# Fitting a two-helix minibinder to a DNA polymerase V subunit

How can two short helices hold a protein surface that mixes aromatic rings, charged side chains and exposed backbone? Nonpolar groups need a close fit, while polar groups need partners to replace the water they give up. The surface here belongs to the autoproteolytic subunit of translesion error-prone DNA polymerase V.

Target sequence: MSITFLGPLGEGGAMLPLYSFKVPAGFPSPAADHIEKHISLDELLEIRAPHIYLVRISGSSMEGAGIFDGDLVVVDRSITAEHGHIVIAAVNCEPVCKRLCKRGDSIILMSENTGYPPRYILEGDELVVWGVVTFSVRAHDPKA

Starting binder: GKEELRREWQEAQDEFFADLDRLYRENPNATETDPKHMAIQKKFEDTFEYFKEQFEELRRAAQ

This is the structural model for those sequences.
Amino acid sequence: MSITFLGPLGEGGAMLPLYSFKVPAGFPSPAADHIEKHISLDELLEIRAPHIYLVRISGSSMEGAGIFDGDLVVVDRSITAEHGHIVIAAVNCEPVCKRLCKRGDSIILMSENTGYPPRYILEGDELVVWGVVTFSVRAHDPKA
Amino acid sequence: GKEELRREWQEAQDEFFADLDRLYRENPNATETDPKHMAIQKKFEDTFEYFKEQFEELRRAAQ
């Protein structure tokens, strides 16, 4: 797993229309009929807090959580990591993105891909949680 | 010992986040291809490898 920390979105803060419609199969509604409000991407992704980082993900171990190779994730370093959170962490100084599981006194880092075994954090291991993943962002146009 | 190595590792992590915060405060439009960002990332990757080896040596010595 390779990770790259990024800063906040450049030039963010522009207000954009937020639409309330759903796109049903076969018959989309006209978009303008359903503007609920205007919102910036900063507000939607909750990235204005001082402990927010963007992280570029590499690898396939989290695909079951909808996080794919090349995705950006929003990481909040102020959240205390708990059972069920997806975290960016270092295990024995190796960066990982995994789901944190706490079972009794055991800490387990779970992949969201059945082809990857769980990683039990044993006595002698060094685990540092860098932050909790709150959102993921994927570009669908590779030219963008 | 192990406590000193953990302290040094924590300090290196703190330095990485401080360097990154400074870069993006001074240049909010920086991207991951900015040479300053690439230098910070490279230093951090080298730091990971250094501490990974140091912790592995301590684990072997404790066997």
């Amino acid at each position: 797993m390779s990770i790259t920390f990024l800063g906040p979105l450049g030039e963010g803060g522009a207000m954009l229309p937020l639409y309330s419609f759903k796109v049903p199969a076969g018959f989309p509604s006209p978009a303008a009929d359903h503007i609920e409000k205007h919102i910036s991407l900063d507000e939607l992704l909750e990235i204005r807090a001082p402990h927010i980082y963007l992280v570029r993900i590499s690898g396939s171990s989290m695909e079951g959580a909808g996080i794919f190779d090349g995705d950006l994730v929003v990481v909040d370093r102020s959240i205390t990591a708990e059972h069920g959170h997806i975290v960016i962490a270092a295990v024995n100084c190796e960066p990982v993105c995994k789901r944190l599981c706490k079972r009794g006194d055991s800490i387990i880092l779970m992949s969201e891909n059945t082809g990857y075994p769980p990683r039990y954090i044993l006595e002698g291991d060094e685990l540092v949680v860098w932050g909790v993943v709150t959102f993921s962002v994927r570009a669908h146009d590779p030219k963008a | 010992g192990k406590e000193e190595l953990r302290r040094e590792w924590q300090e290196a992590q703190d330095e990485f986040f401080a360097d990154l915060d400074r870069l993006y405060r001074e240049n909010p439009n920086a991207t991951e291809t900015d040479p300053k960002h690439m230098a910070i990332q490279k230093k951090f990757e080298d730091t990971f490898e250094y501490f990974k080896e140091q912790f592995e040596e301590l684990r072997r010595a404790a066997q």

All structures and binding changes here are computed, not measured. Every mutation is in the binder, and each mutant is compared with the working design, the best one so far.

## The aromatic patch and its borders

Before D21N/Q41N goes on the order sheet, does it hurt binding?

Result: Yes, predicted binding suffers. Binder D21 in helix 1 hydrogen-bonds to target Y53, while binder Q41 in helix 2 bonds to the backbone of target I3 and rests against T4. One mutation removes a charge and the other shortens an amide's reach. The mutant cannot be placed reliably, so the cause stays open.

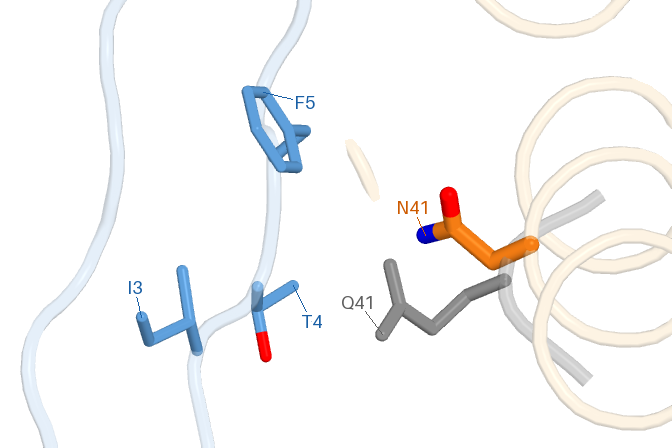
Q41N beside target I3, T4 and F5, with the old side chain gray, the new one orange and target residues blue. In every panel, a dashed line is a polar contact in that particular model; the discussion ignores those that don't recur across predictions.

How does F17Y/F44Y stack up against the working design?

Result: Far behind it in predicted binding. Binder F17 in helix 1 lies among target F5, Y53, R77 and W130, and binder F44 in helix 2 also meets W130. The added hydroxyls may be costly to bury, though no dependable pose emerges to test that idea.

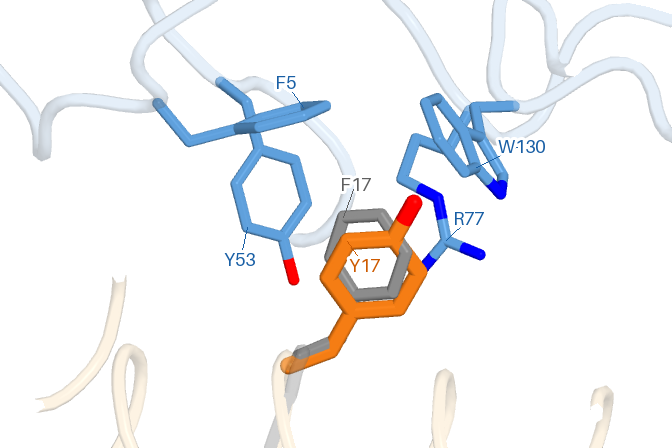
F17Y, laid onto the earlier design's pose, among target F5, Y53, R77 and W130.

Is Q13N expected to increase affinity?

Result: Yes, an increase is expected. Both amides at this helix 1 position hydrogen-bond to target W130, and the shorter asparagine may do so with less flexibility to lose. Nearby packing shifts too, with gains and losses. Q13N joins the working design.

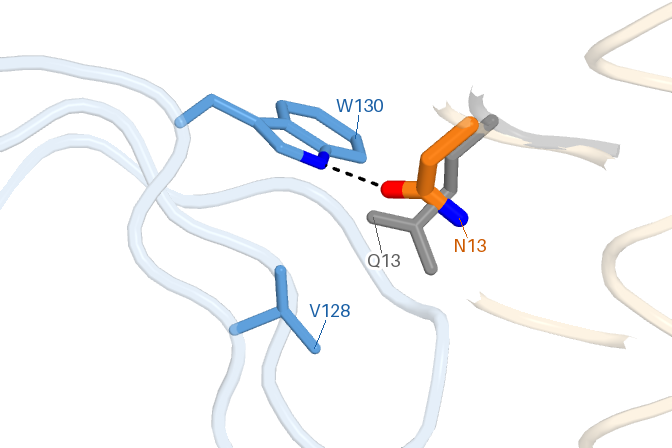
Q13N beside target V128 and W130.

## The helix ends near target C93 and E126

Does R6N/W9V favour or disfavour binding?

Result: It strongly disfavours binding in the model. In helix 1, binder R6 forms a salt bridge with target E126, and binder W9 leans on target C93. The replacements give up a positive charge and a broad ring. Either loss could matter, and the mutant's placement is uncertain.

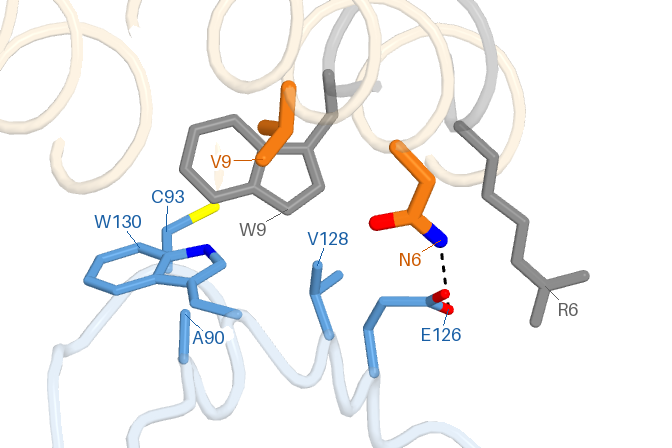
W9V and R6N near target A90, C93, E126, V128 and W130.

Would ordering R6Y/F55M mean accepting weaker binding?

Result: Yes, predicted binding suffers badly. Binder Y6 still touches target E126 but cannot form a salt bridge. In helix 2, binder M55 keeps the phenylalanine's contacts with target C93 and E126. The missing charge is a plausible cause, though this pair does not isolate it.

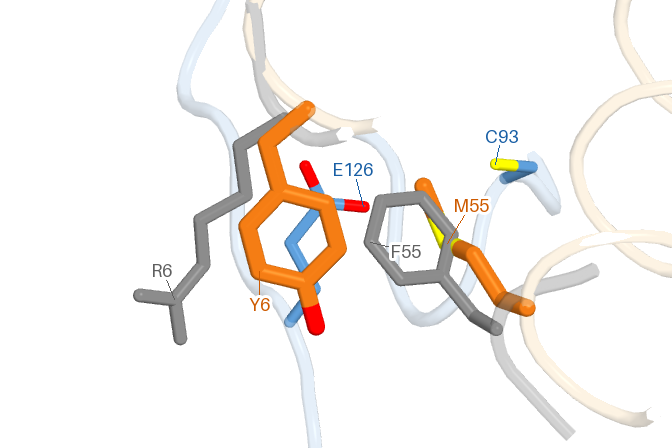
F55M and R6Y beside target C93 and E126.

Where does F17W/R59K stand against the working design?

Result: Far behind, by prediction. Binder W17 keeps the same target neighbours as F17, but its larger ring may fit them poorly. Near the end of helix 2, binder K59 loses the arginine's hydrogen bond to the backbone of target G124. The salt bridge from binder loop residue E32 to target R56 also disappears.

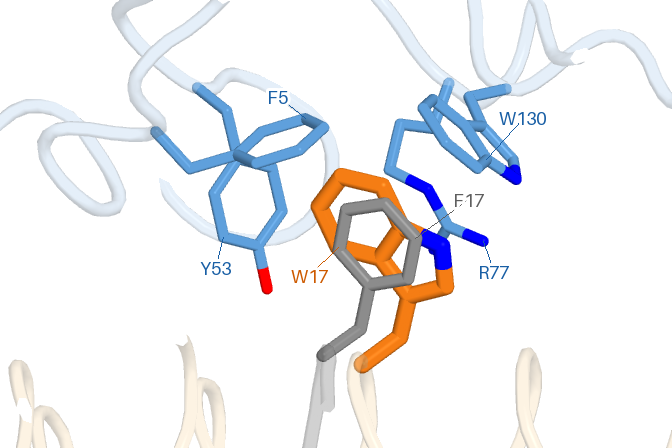
F17W among target F5, Y53, R77 and W130.

Should Q41N/R59K be expected to raise affinity?

Result: Yes, the model expects a rise. The contacts do not explain it: binder position 41 only grazes the target before and after, and K59 gives up the bond to target G124. Both mutations are carried forward. Their success together casts suspicion on their earlier partners, D21N and F17W, although the backgrounds differ.

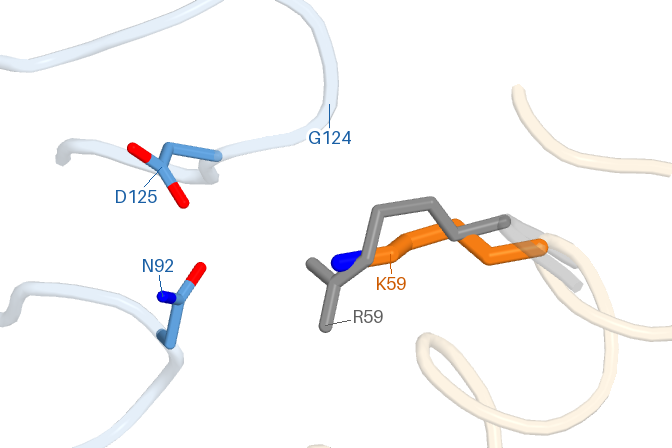
R59K near target N92, G124 and D125.

Is binding favoured or disfavoured by F17Y/F51M?

Result: It is heavily disfavoured in the prediction, and no trustworthy pose is found. Binder F51 in helix 2 only brushes target C93, whereas binder F17 occupies the aromatic patch. Both F17Y mutants fare badly, suggesting that a hydroxyl is unwelcome there, but neither tests it alone.

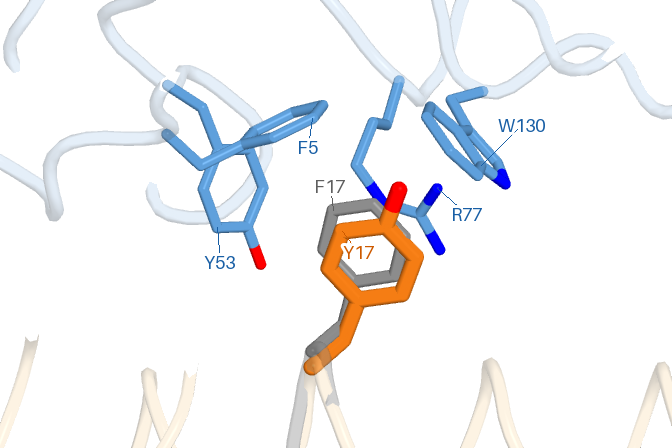
F17Y, superimposed on the earlier design's pose, with target F5, Y53, R77 and W130.

Before R6Y is ordered on its own, does it hurt binding?

Result: Yes, the predicted loss is large. Binder Y6 hydrogen-bonds to target E126 and lies against it, but the salt bridge is gone. With the mutation isolated, we can infer that a neutral donor is a poor substitute for arginine beside this carboxylate.

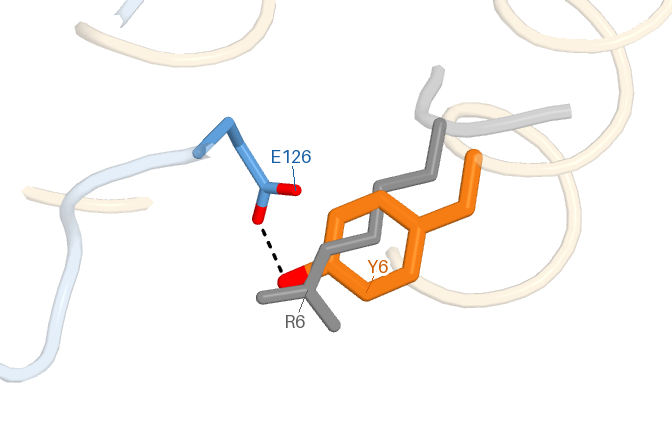
R6Y beside target E126.

How does R6Y/F51Y compare with the working design?

Result: It falls far behind in modelled binding. Binder Y6 now touches target V128 as well as E126, while binder Y51, like F51, hardly reaches target C93. R6Y already causes a large loss alone, so little can be concluded about F51Y.

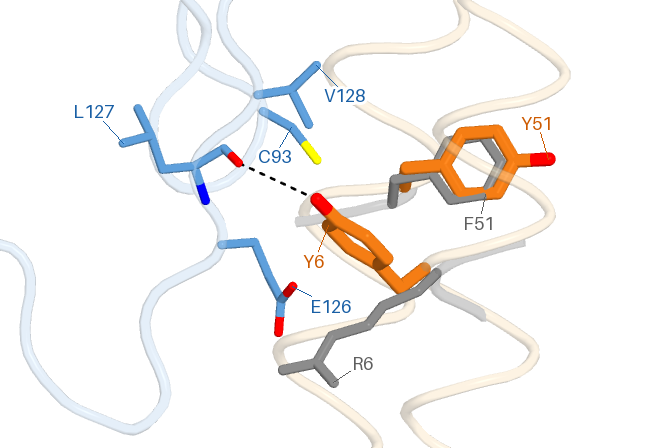
R6Y and F51Y near target C93, E126, L127 and V128.

## Side chains along both helices

Is higher affinity expected from F17V/F55A?

Result: No; a decrease is expected. The binder adopts a different pose. Its V17 leaves the aromatic patch for target P117, and its A55 leaves target C93 and E126 to skim E123. The two rings probably help fix the original position.

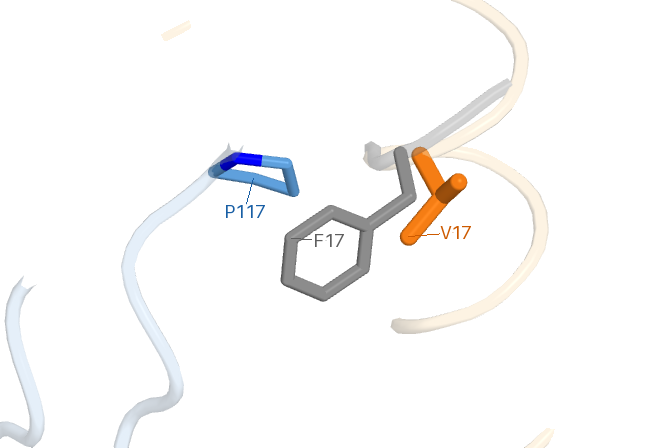
F17V near target P117, with the old binder laid onto the new pose.

Does Y24Q/F55W work for or against binding?

Result: Strongly against, in the model. Binder Y24 in helix 1 covers target loop residues G7 and P8, while Q24 keeps only P8. Binder W55 adds a contact with target N92, but the salt bridge between binder K52 and target E94 is lost. Reduced loop coverage or crowding by tryptophan could be responsible.

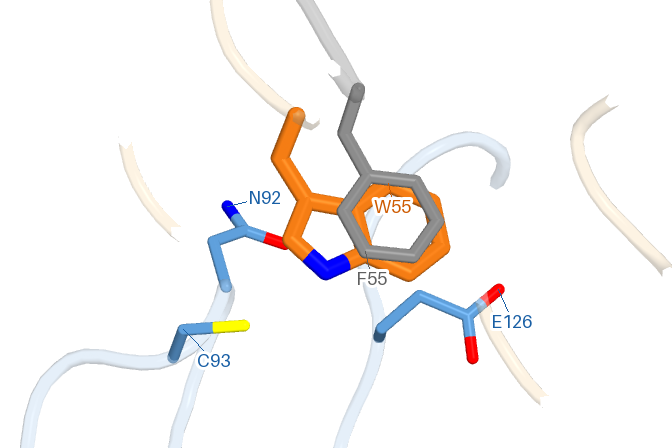
F55W beside target N92, C93 and E126.

With R6N/F16M up for ordering, is binding likely to suffer?

Result: Yes, severely, according to the prediction. Binder N6, like tyrosine, offers target E126 a hydrogen bond without a charge. In helix 1, binder F16 rests on target F5, but flexible M16 makes no lasting contact. Both changes may contribute.

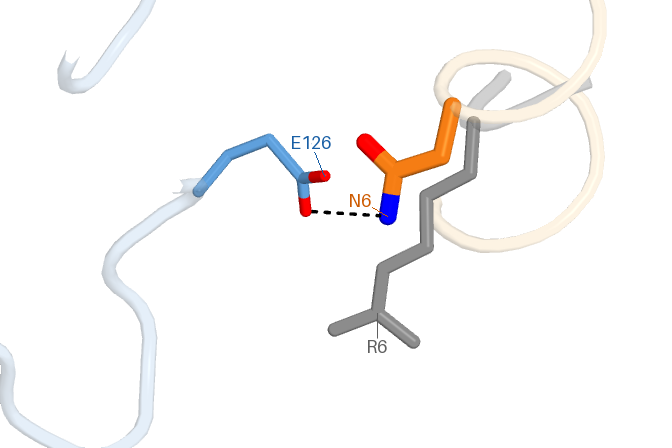
R6N beside target E126.

How does D21W/F48N measure up to the working design?

Result: Its predicted binding is far behind. Binder W21 trades the side-chain hydrogen bond to target Y53 for contact with target P50. In helix 2, polar N48 loses the phenylalanine's hold on nonpolar target P95. The bond from binder N13 to target W130 also breaks, and new contacts elsewhere apparently cannot compensate.

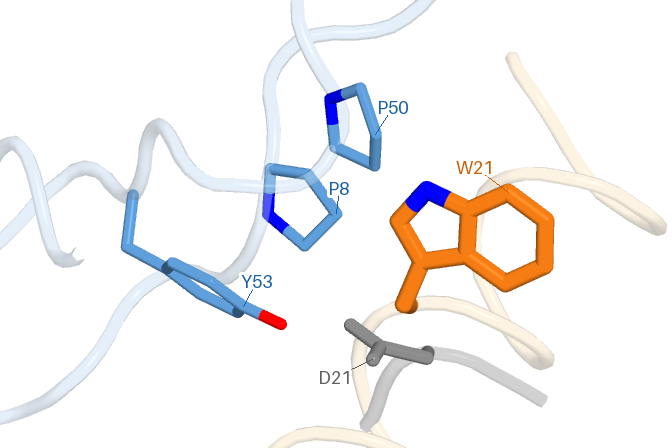
D21W near target P8, P50 and Y53.

Is Y24K expected to strengthen binding?

Result: No; a large decrease is expected. Like glutamine, binder K24 keeps target P8 but loses G7. Glycine leaves the backbone exposed, and a flat ring probably covers it better than a flexible polar chain does.

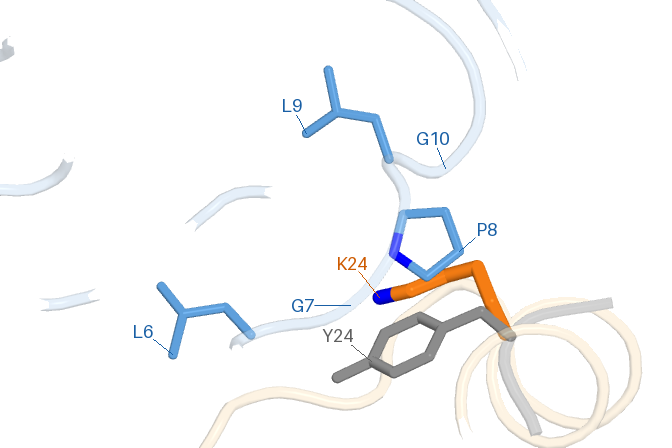
Y24K beside target L6, G7, P8, L9 and G10.

Is N13Y/F55N favourable or unfavourable for binding?

Result: Very unfavourable, as modelled. A bulky ring replaces the binder's small amide partner for target W130, and an amide replaces its ring on target C93 and E126. Crowding and lost packing are both plausible, but the pose is too uncertain to tell.

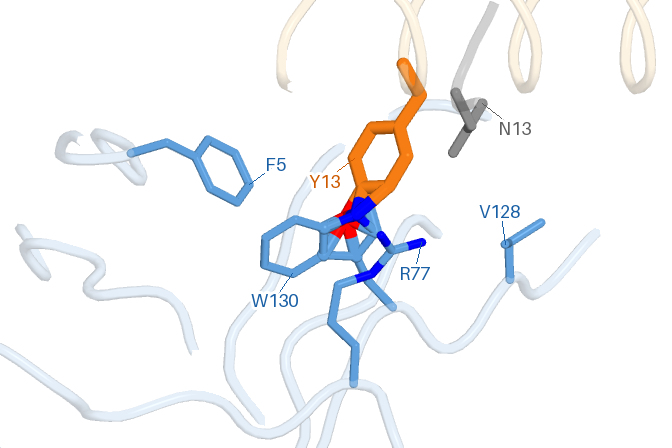
N13Y near target F5, R77, V128 and W130.

## Packing around target F5 and W130

Before H37N/F48M goes on the order sheet, does it hurt binding?

Result: No, it is predicted to help. In helix 2, binder N37 gives up the histidine's hydrogen bond to the backbone of target F5. Binder M48, however, keeps target P95 and also reaches W130. Binder W9 gains target V128 and W130, and binder L20 gains target F5. Methionine, nonpolar unlike the earlier N48, may let the helices settle closer, though neither mutation is tested alone. Both enter the working design.

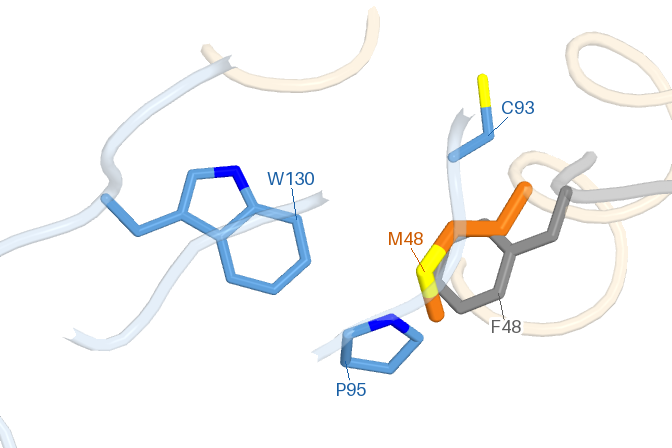
F48M beside target C93, P95 and W130.

How does L20W stack up against the working design?

Result: Behind it in predicted binding. Binder L20 in helix 1 sits against target F5 and Y53. W20 keeps F5 but exchanges Y53 for L6, and binder W9 slips off target W130. The larger side chain probably disturbs the fit.

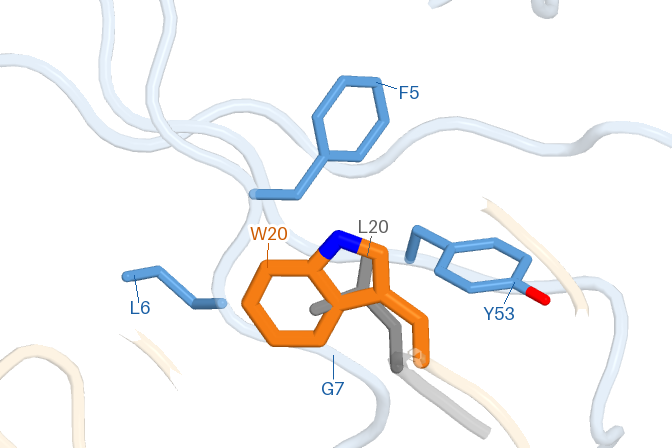
L20W near target F5, L6, G7 and Y53.

## What the target wants from a binder

The best design carries Q13N/H37N/Q41N/F48M/R59K. It has a confidently modelled interface and is predicted to bind far better than the start.

Final binder: GKEELRREWQEANDEFFADLDRLYRENPNATETDPKNMAINKKFEDTMEYFKEQFEELKRAAQ

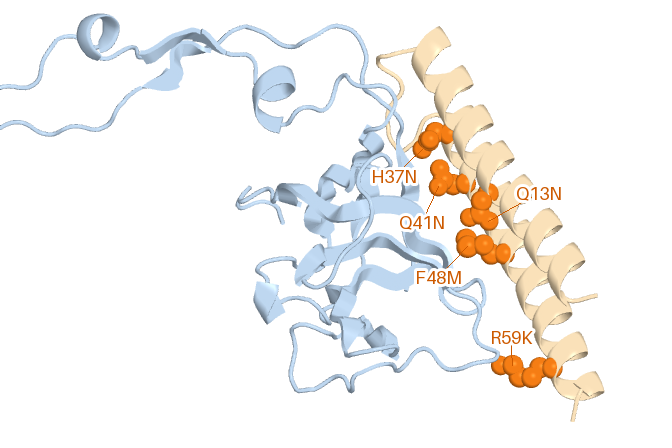
The final complex, with the target pale blue, the binder pale orange and side chains that differ from the start as orange spheres.

The predictions favor a closely fitted nonpolar core on target F5, Y53, P95 and W130, supplied by binder F16, F17, L20, F44 and M48. They also favor binder W9 and F55 against target C93. Much of this evidence comes from paired mutations, as does the support for D21 as a partner for target Y53 and for N37, N41 and K59.

Single mutations give the firmest advice. The model prefers positively charged arginine at binder position 6 facing target E126, a short amide at 13 beside target W130, leucine at 20, and tyrosine at 24 over the target loop around G7. It argues against neutral replacements for binder R6, extra bulk at 20 and flexible polar chains at 24. More tentatively, it disfavours enlarging, shrinking or adding a hydroxyl to binder F17, and making position 48 polar.